# Design review: a minibinder for a Mucilaginibacter response regulator

The binder covered a helical surface and the adjoining loops of a response regulator transcription factor from Mucilaginibacter, possibly a single domain of the full protein. Aspartates and glutamates surround a patch of aliphatic and aromatic side chains there. Every structure and outcome below was computed, and none was checked by experiment.

Target sequence: MAAKILVIEDDKDILDVLEYVLEDAGYDVITAANGSVLVNINAIKPDVILIDEWLGAEKGSQHCKFLKSTTAMRHIPVVMMSAAMDIEHIADECGADAYIKKPFDIDHVTFITGSLLGNTVSNSCLPV

Starting binder: QRIRFMFNSPRAREMLEQMPPRQAAKAMYAVKLLRDSDGDPDALKNYPEEERERALRIYREEQ

Here is the predicted structure of the unmutated complex.
Amino acid sequence: MAAKILVIEDDKDILDVLEYVLEDAGYDVITAANGSVLVNINAIKPDVILIDEWLGAEKGSQHCKFLKSTTAMRHIPVVMMSAAMDIEHIADECGADAYIKKPFDIDHVTFITGSLLGNTVSNSCLPV
Amino acid sequence: QRIRFMFNSPRAREMLEQMPPRQAAKAMYAVKLLRDSDGDPDALKNYPEEERERALRIYREEQ
Repeated sequence: MAAKILVIEDDKDILDVLEYVLEDAGYDVITAANGSVLVNINAIKPDVILIDEWLGAEKGSQHCKFLKSTTAMRHIPVVMMSAAMDIEHIADECGADAYIKKPFDIDHVTFITGSLLGNTVSNSCLPV
Repeated sequence: QRIRFMFNSPRAREMLEQMPPRQAAKAMYAVKLLRDSDGDPDALKNYPEEERERALRIYREEQ
């Protein structure tokens, strides 16, 4: 059963690029343009969430903070993506497990995703 | 598949489909950066010369 990646990004070109590279890496990819998809998180059961900070009127960091404050969902690794100069601070403040600065390196996206999934599938990893 | 969603030119699609998938993804993203800048090559100023020239060729096919 392939690991499932949820990508939340309102830029269609970025969604297409991320879906292409992550599907090639062997993942099952689910894409959405905004955070409304999170009402379905229990049905989706993603193993990793990639979320952009700027989602129009929404901030991805607010969604990340919500996920990490919810006992049932805080175990899901979250990667913040942004062009913001302070993305490291944003990611730290919202509890994200990693961050990717735009413009990004395709190899870095697959490396970060794979590293977080290694922690997710190992019995010796991650506090709840 | 994703190439066909992002690119309309058959020639651009062929150029991307002939690359290894990782290289194609890099080219797709570089073209996206060119699209955002209305074709300004400085959008790719930090890219290796070969990758920049490849992305510009694909971008021009879509024009």

The starting design, the first lead, laid its N-terminal loop and helix 2 across target V17, Y20, V21 and I106, with helix 2 reaching the target loop at P103 and F104. Edits always refer to binder residues.

## Round 1: P21E

P21E was predicted to weaken binding sharply. The proline in helix 2 had rested against target D24. Glutamate kept that contact but brought two negative charges together, a likely source of repulsion. Binder R2 also lost target E19, and binder I3 lost target Y20. The edit was dropped.

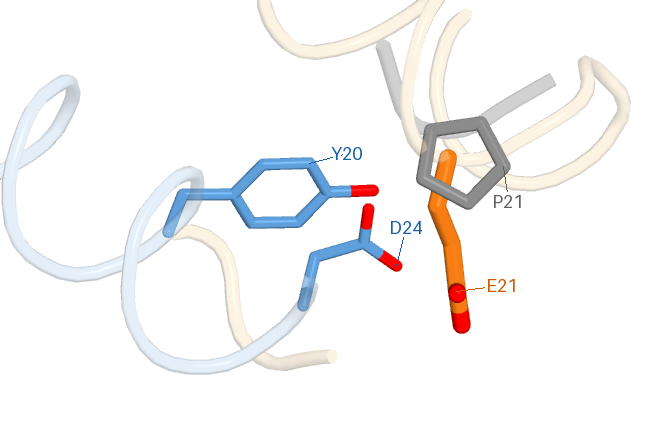
P21E beside target Y20 and D24, with the old side chain in gray, the new one in orange and target residues in blue. In every panel, a dashed line is a polar contact in that particular model; some don't hold up in repeat predictions, and the text doesn't count them.

## Round 2: P10K/R22N/E61A

With P10K/R22N/E61A, predicted affinity held level. In helix 2, position 22 traded a salt bridge to target D107 for a hydrogen bond to the same residue, perhaps an adequate replacement. Positions 10 and 61, in helices 1 and 3, had no lasting target contact before or after. The current lead stayed.

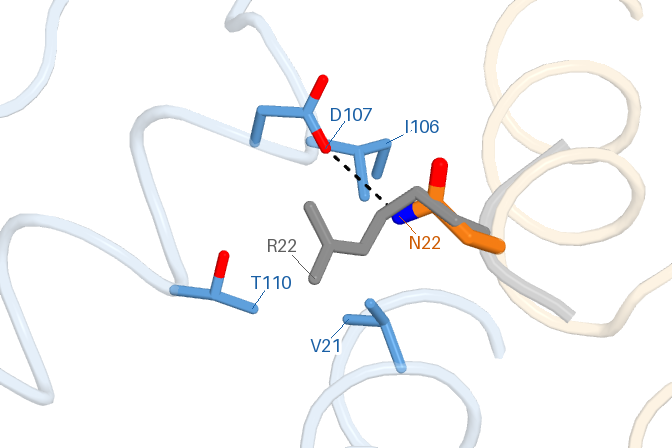
R22N with target V21, I106, D107 and T110.

## Round 3: I3V/F5W/M28L

The modelled interface deteriorated under I3V/F5W/M28L. In the N-terminal loop, the shorter valine no longer reached target Y20, although tryptophan met target D16 more fully than phenylalanine had. In helix 2, leucine only grazed target V17 and Y20, which the flexible methionine had covered. Binder R2 and M6 also shed contacts. Thinner hydrophobic coverage was a plausible cause, but no single edit could be blamed, and all were discarded.

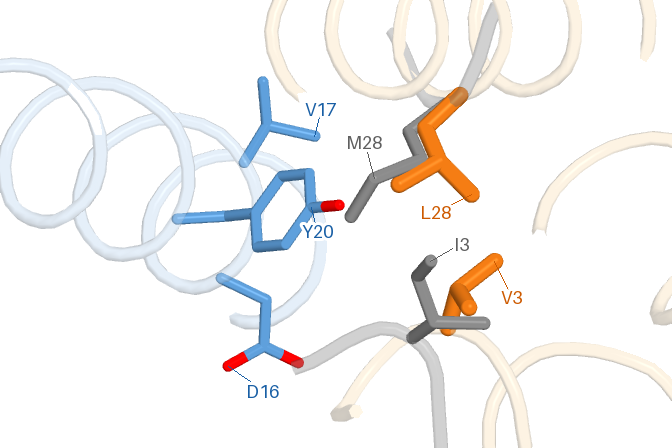
M28L and I3V with target D16, V17 and Y20.

## Round 4: K26E

K26E lowered predicted affinity. The helix 2 lysine had laid its aliphatic stem against target I106 and paired its charge with target D107. Glutamate lost the salt bridge and scarcely reached I106, suggesting that length and positive charge both suited this spot. Binder M6 and M28 gained contacts with target D16, while binder R2 lost target E19 and Y20. Lysine was retained.

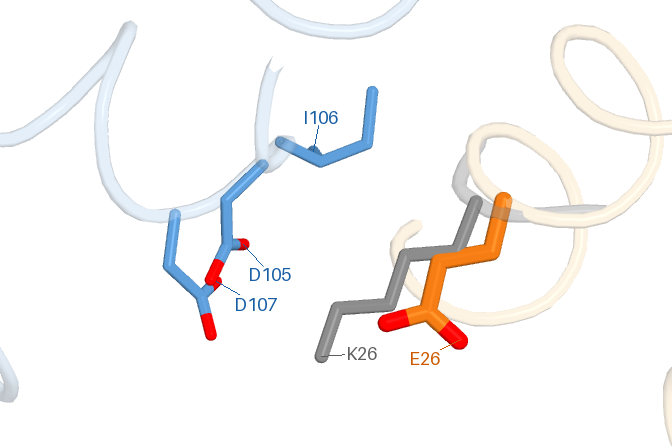
K26E next to target D105, I106 and D107.

## Round 5: P21T/Y29I/R35F

Together, the helix 2 edits P21T/Y29I/R35F were predicted to weaken binding. Threonine added a contact with target Y20 and a hydrogen bond to target D24. Isoleucine kept target V17 and F104 and reached I106, but gave up P103 and the tyrosine's hydrogen bond to the F104 backbone. Phenylalanine forfeited the salt bridge to target D13. These losses may have outweighed the gains, though the N-terminal loop's contacts shifted too and the edits were never separated. None was kept.

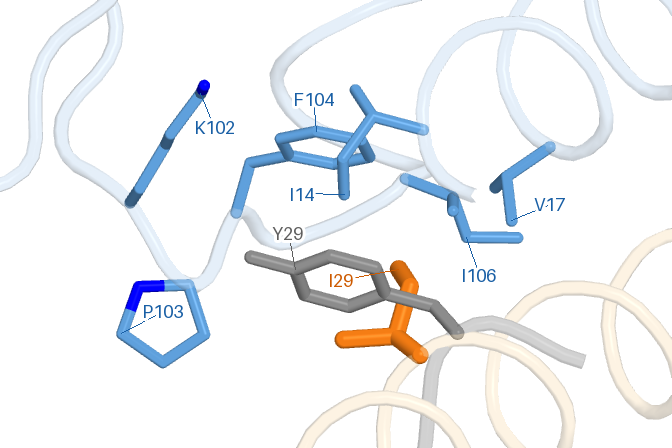
Y29I among target I14, V17, K102, P103, F104 and I106.

## Round 6: A25Y

Predicted affinity fell steeply with A25Y. The helix 2 alanine had fitted against target Y20, V21 and I106. Tyrosine kept the first two but touched D24 in place of I106, and binder R2 and I3 lost their contacts with target E19 and Y20, respectively. The ring was probably too bulky for a spot where the helix sits close to the target, so alanine stayed.

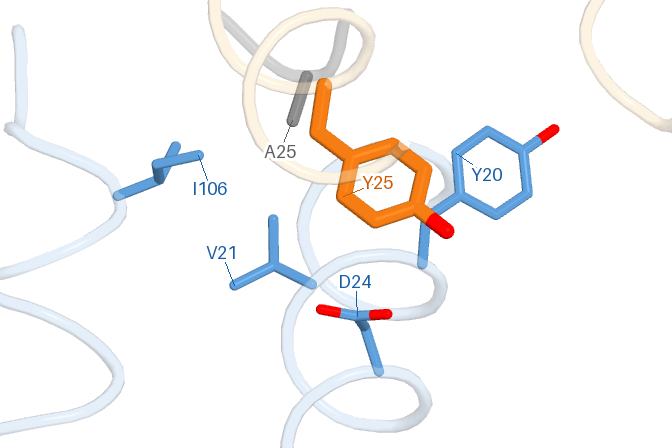
A25Y with target Y20, V21, D24 and I106.

## Round 7: Q1S

Q1S improved the modelled interface greatly. Neither residue at the tip of the N-terminal loop held a persistent target contact, and the one gain was between binder P21 and target Y20. The contacts did not explain so large a change. This variant became the current lead.

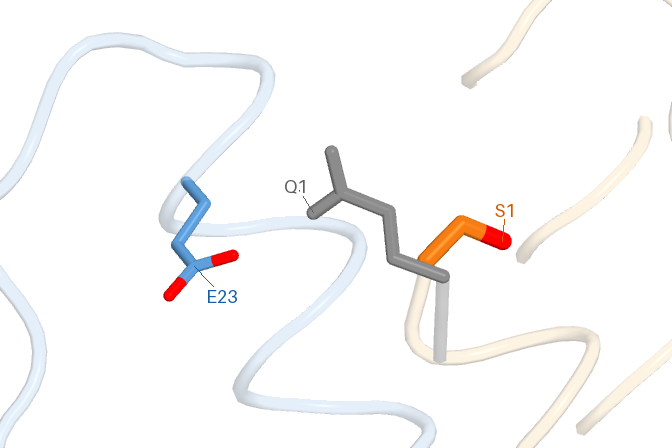
Q1S near target E23.

## Round 8: I3F

I3F left predicted affinity essentially unchanged. Phenylalanine lay against target Y20, as isoleucine had, so either hydrophobic side chain seemed to serve. Binder M28 gained target D16, while binder R2 lost its salt bridge to target E19. The edit was not adopted in this round.

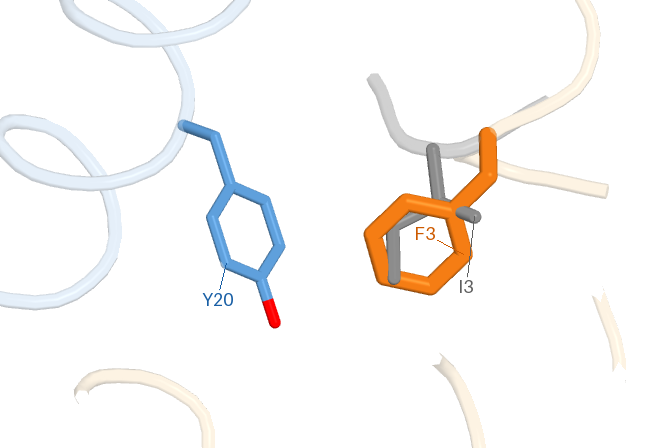
I3F beside target Y20.

## Round 9: R2L

R2L was predicted to weaken binding severely. In the current lead, this loop arginine touched target D16, E19 and Y20 and formed a salt bridge with E19. Leucine still touched E19 and Y20 but lost D16 and the charge pairing. Hydrophobic contact alone was apparently a poor substitute on this acidic edge, and arginine remained.

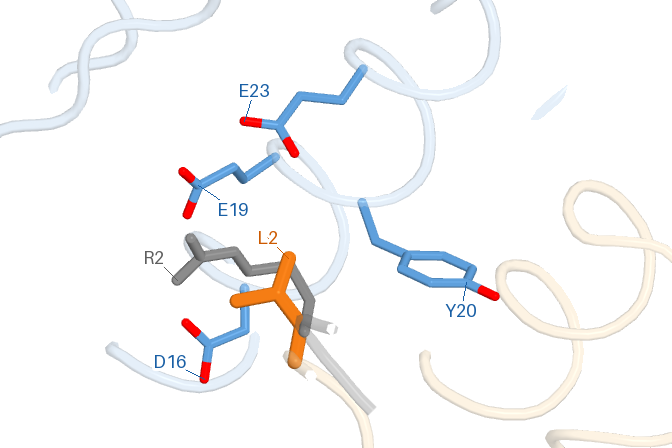
R2L with target D16, E19, Y20 and E23.

## Round 10: F5R

The modelled interface was about as good with F5R as without it. Where the loop phenylalanine had only brushed target D16, arginine formed salt bridges to D16 and E19, and binder R2 gained one to target E23. Exposed ion pairs may barely repay the cost of displacing water. The current lead was unchanged.

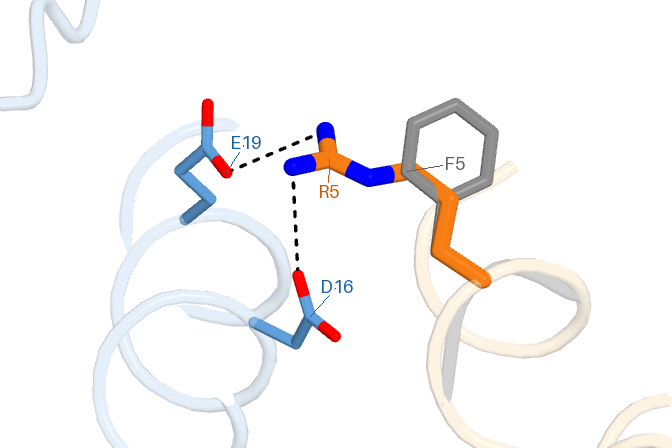
F5R facing target D16 and E19.

## Round 11: I3F/F5R/S37A

Predicted affinity rose with I3F/F5R/S37A. Binder F3 kept the contact with target Y20, and R5 lay along target D16 while pairing with both D16 and E19. Binder R2 switched from target E19 to E23, and M28 gained target D16. Position 37 in helix 2 made no steady target contact, though alanine generally favors a helix more than serine does. The loop edits had each been neutral alone and S37A was never isolated, so the credit belonged to the set. All three entered the current lead.

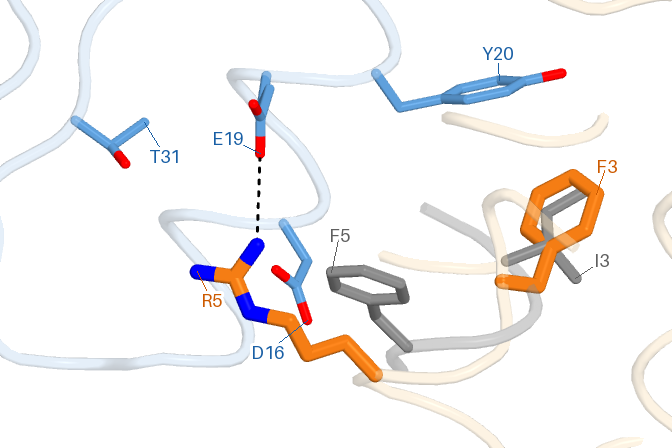
F5R and I3F with target D16, E19, Y20 and T31.

## Round 12: Q18A/R22I/A30Q

Q18A/R22I/A30Q produced no appreciable shift in predicted affinity. Isoleucine replaced the salt bridge to target D107 with a hydrophobic contact to target I106. Position 18 in helix 1 and position 30 in helix 2 had no regular target partner, but binder Y47 gained a hydrogen bond to the backbone of target F104. The set was not carried forward.

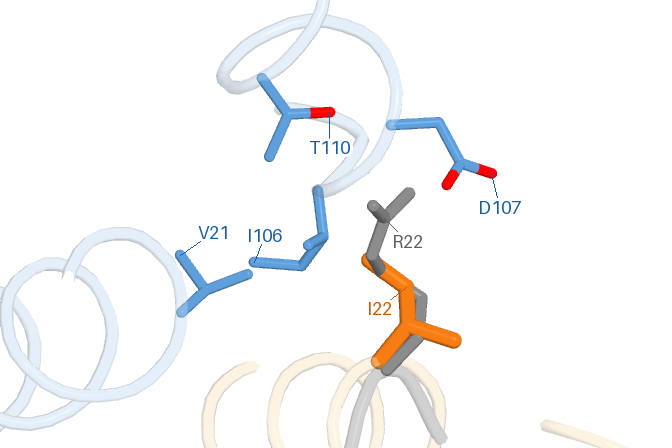
R22I with target V21, I106, D107 and T110.

## Round 13: R54Y

After R54Y, the modelled interface neither improved nor deteriorated. Both side chains at this helix 3 position stayed clear of the target, which probably explained the tolerance. The current lead kept arginine.

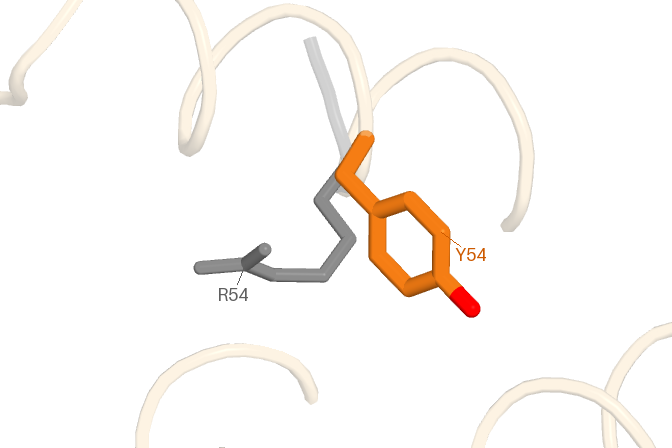
R54Y, with no target residue close enough to draw.

## Round 14: P41V

P41V made little difference to predicted affinity. Removing proline can loosen a loop, but this one, just after helix 2, made no lasting target contact through either residue. The edit was set aside.

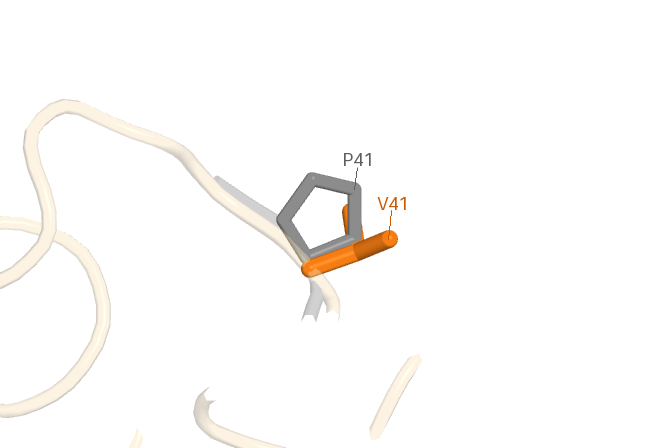
P41V, with no target residue in range to be shown.

## Round 15: R22I

On its own, R22I was predicted to leave binding much as it was. The salt bridge to target D107 disappeared, isoleucine only skimmed target V21, I106 and D107, and binder M6 lost target D16. Together with rounds 2 and 12, this suggested that the salt bridge from position 22 was dispensable. The current lead stood.

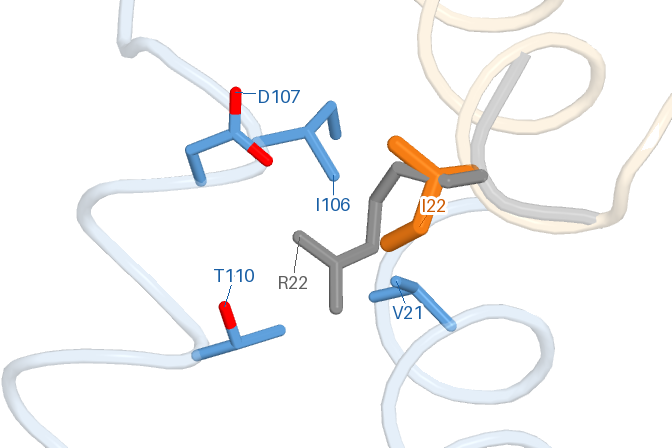
R22I alongside target V21, I106, D107 and T110.

## Round 16: Q18A

Predicted affinity stayed flat with Q18A alone. Neither glutamine nor alanine engaged the target from this helix 1 position, and the edit was left out.

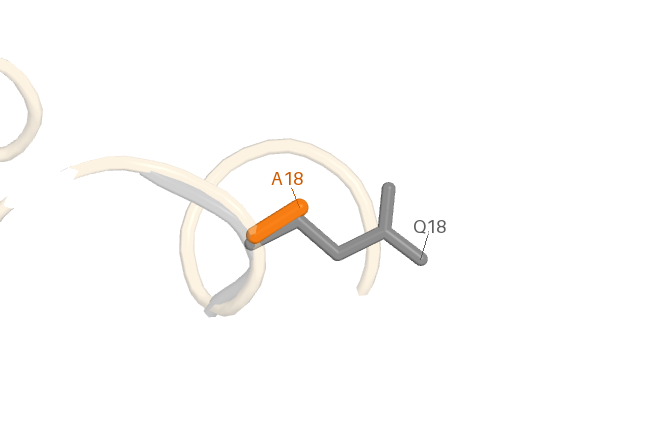
Q18A, with no target residue near enough to appear.

## Round 17: M6R

With M6R, the modelled interface deteriorated. The loop methionine had spanned target D13, D16 and V17. Arginine formed a salt bridge to D13 and touched K12 and D16, but left V17, while binder A25 lost target I106. Covering the hydrophobic valine seemed to matter more than adding an ion pair, so methionine was retained.

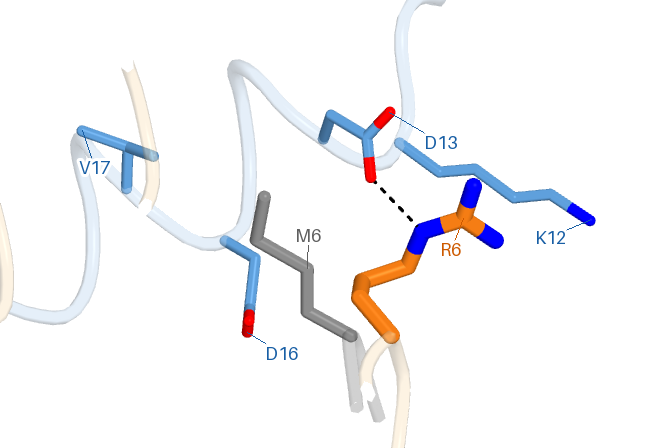
M6R with target K12, D13, D16 and V17.

## Round 18: A30Q

A30Q alone was predicted to strengthen binding. Position 30 still made no steady target contact, but loop residue Y47 of the binder again hydrogen-bonded to the backbone of target F104, suggesting an indirect effect. Salt bridges from binder R5 to target E19 and from binder R35 to target D13 were lost. The same hydrogen bond had appeared in round 12 without a net gain, so it was at best a partial explanation. A30Q joined the current lead.

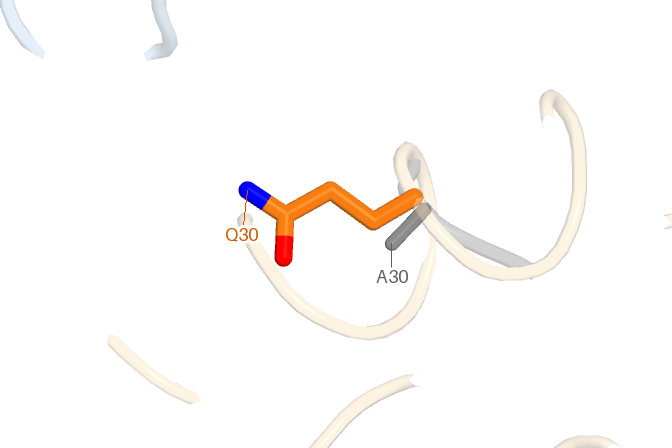
A30Q, with no target residue close enough to be included.

## Round 19: R5K/A24D/M28L

R5K/A24D/M28L caused a large fall in predicted affinity. Lysine lost the salt bridge to target D16 and sat near the like charge of target K12. Aspartate in helix 2 kept alanine's contact with target Y20 and added a hydrogen bond, but brought more negative charge to an acidic surface. Leucine lost target D16 and Y20 and hardly reached V17, echoing round 3. Binder M6 and P21 lost contacts too. The causes could not be separated, and the set was rejected.

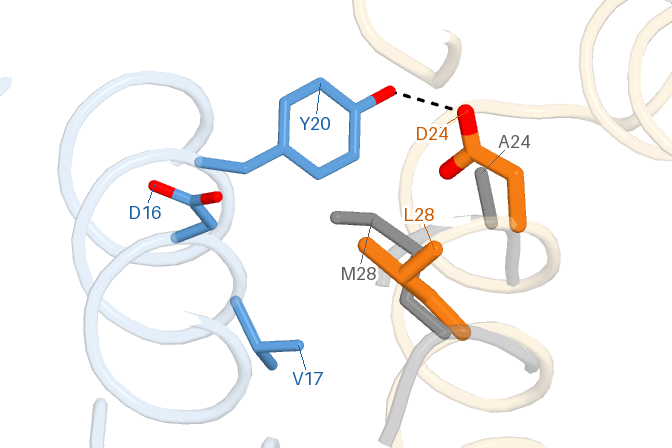
M28L and A24D with target D16, V17 and Y20.

## The final design

The best design overall came from round 18 and carried Q1S/I3F/F5R/A30Q/S37A. Its interface was modelled with confidence, and its predicted affinity was far above that of the start.

Final binder: SRFRRMFNSPRAREMLEQMPPRQAAKAMYQVKLLRDADGDPDALKNYPEEERERALRIYREEQ

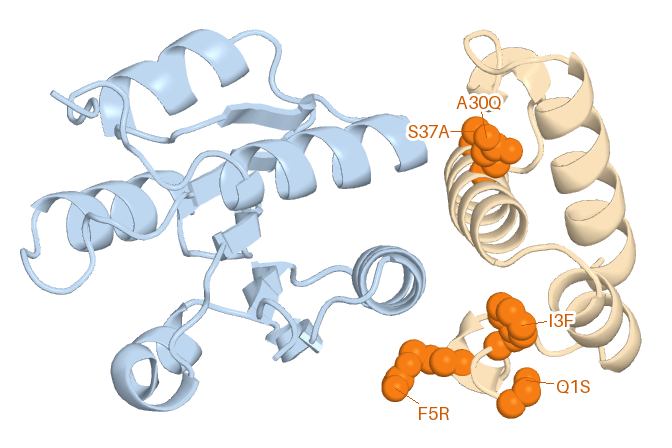
The final complex, with the target in pale blue, the binder in pale orange and side chains that differ from the start as orange spheres.

## What this target wants

The predictions favored close hydrophobic coverage of target V17, Y20, V21 and I106. On the binder, that meant methionine at 6, a small residue at 25, and isoleucine or phenylalanine at 3. M28 and Y29 also carried this patch, with Y29 joining Y47 in hydrogen bonding to the target F104 backbone, although their replacements were tested only in combinations.

Around the rim, the models favored long, positive binder side chains: R2 toward target E19 or E23, and K26 toward D107. Binder R5 paired with target D16 but helped only as part of a set, and binder K32 paired with target D11 but was never varied. Position 22 was tolerant, while S1 and Q30 raised predicted affinity without steady target contacts of their own.

The predictions argued against acidic residues at binder positions 21 and 26, a bulky ring at 25, removing the charge at 2, and giving up coverage of target V17 for another salt bridge.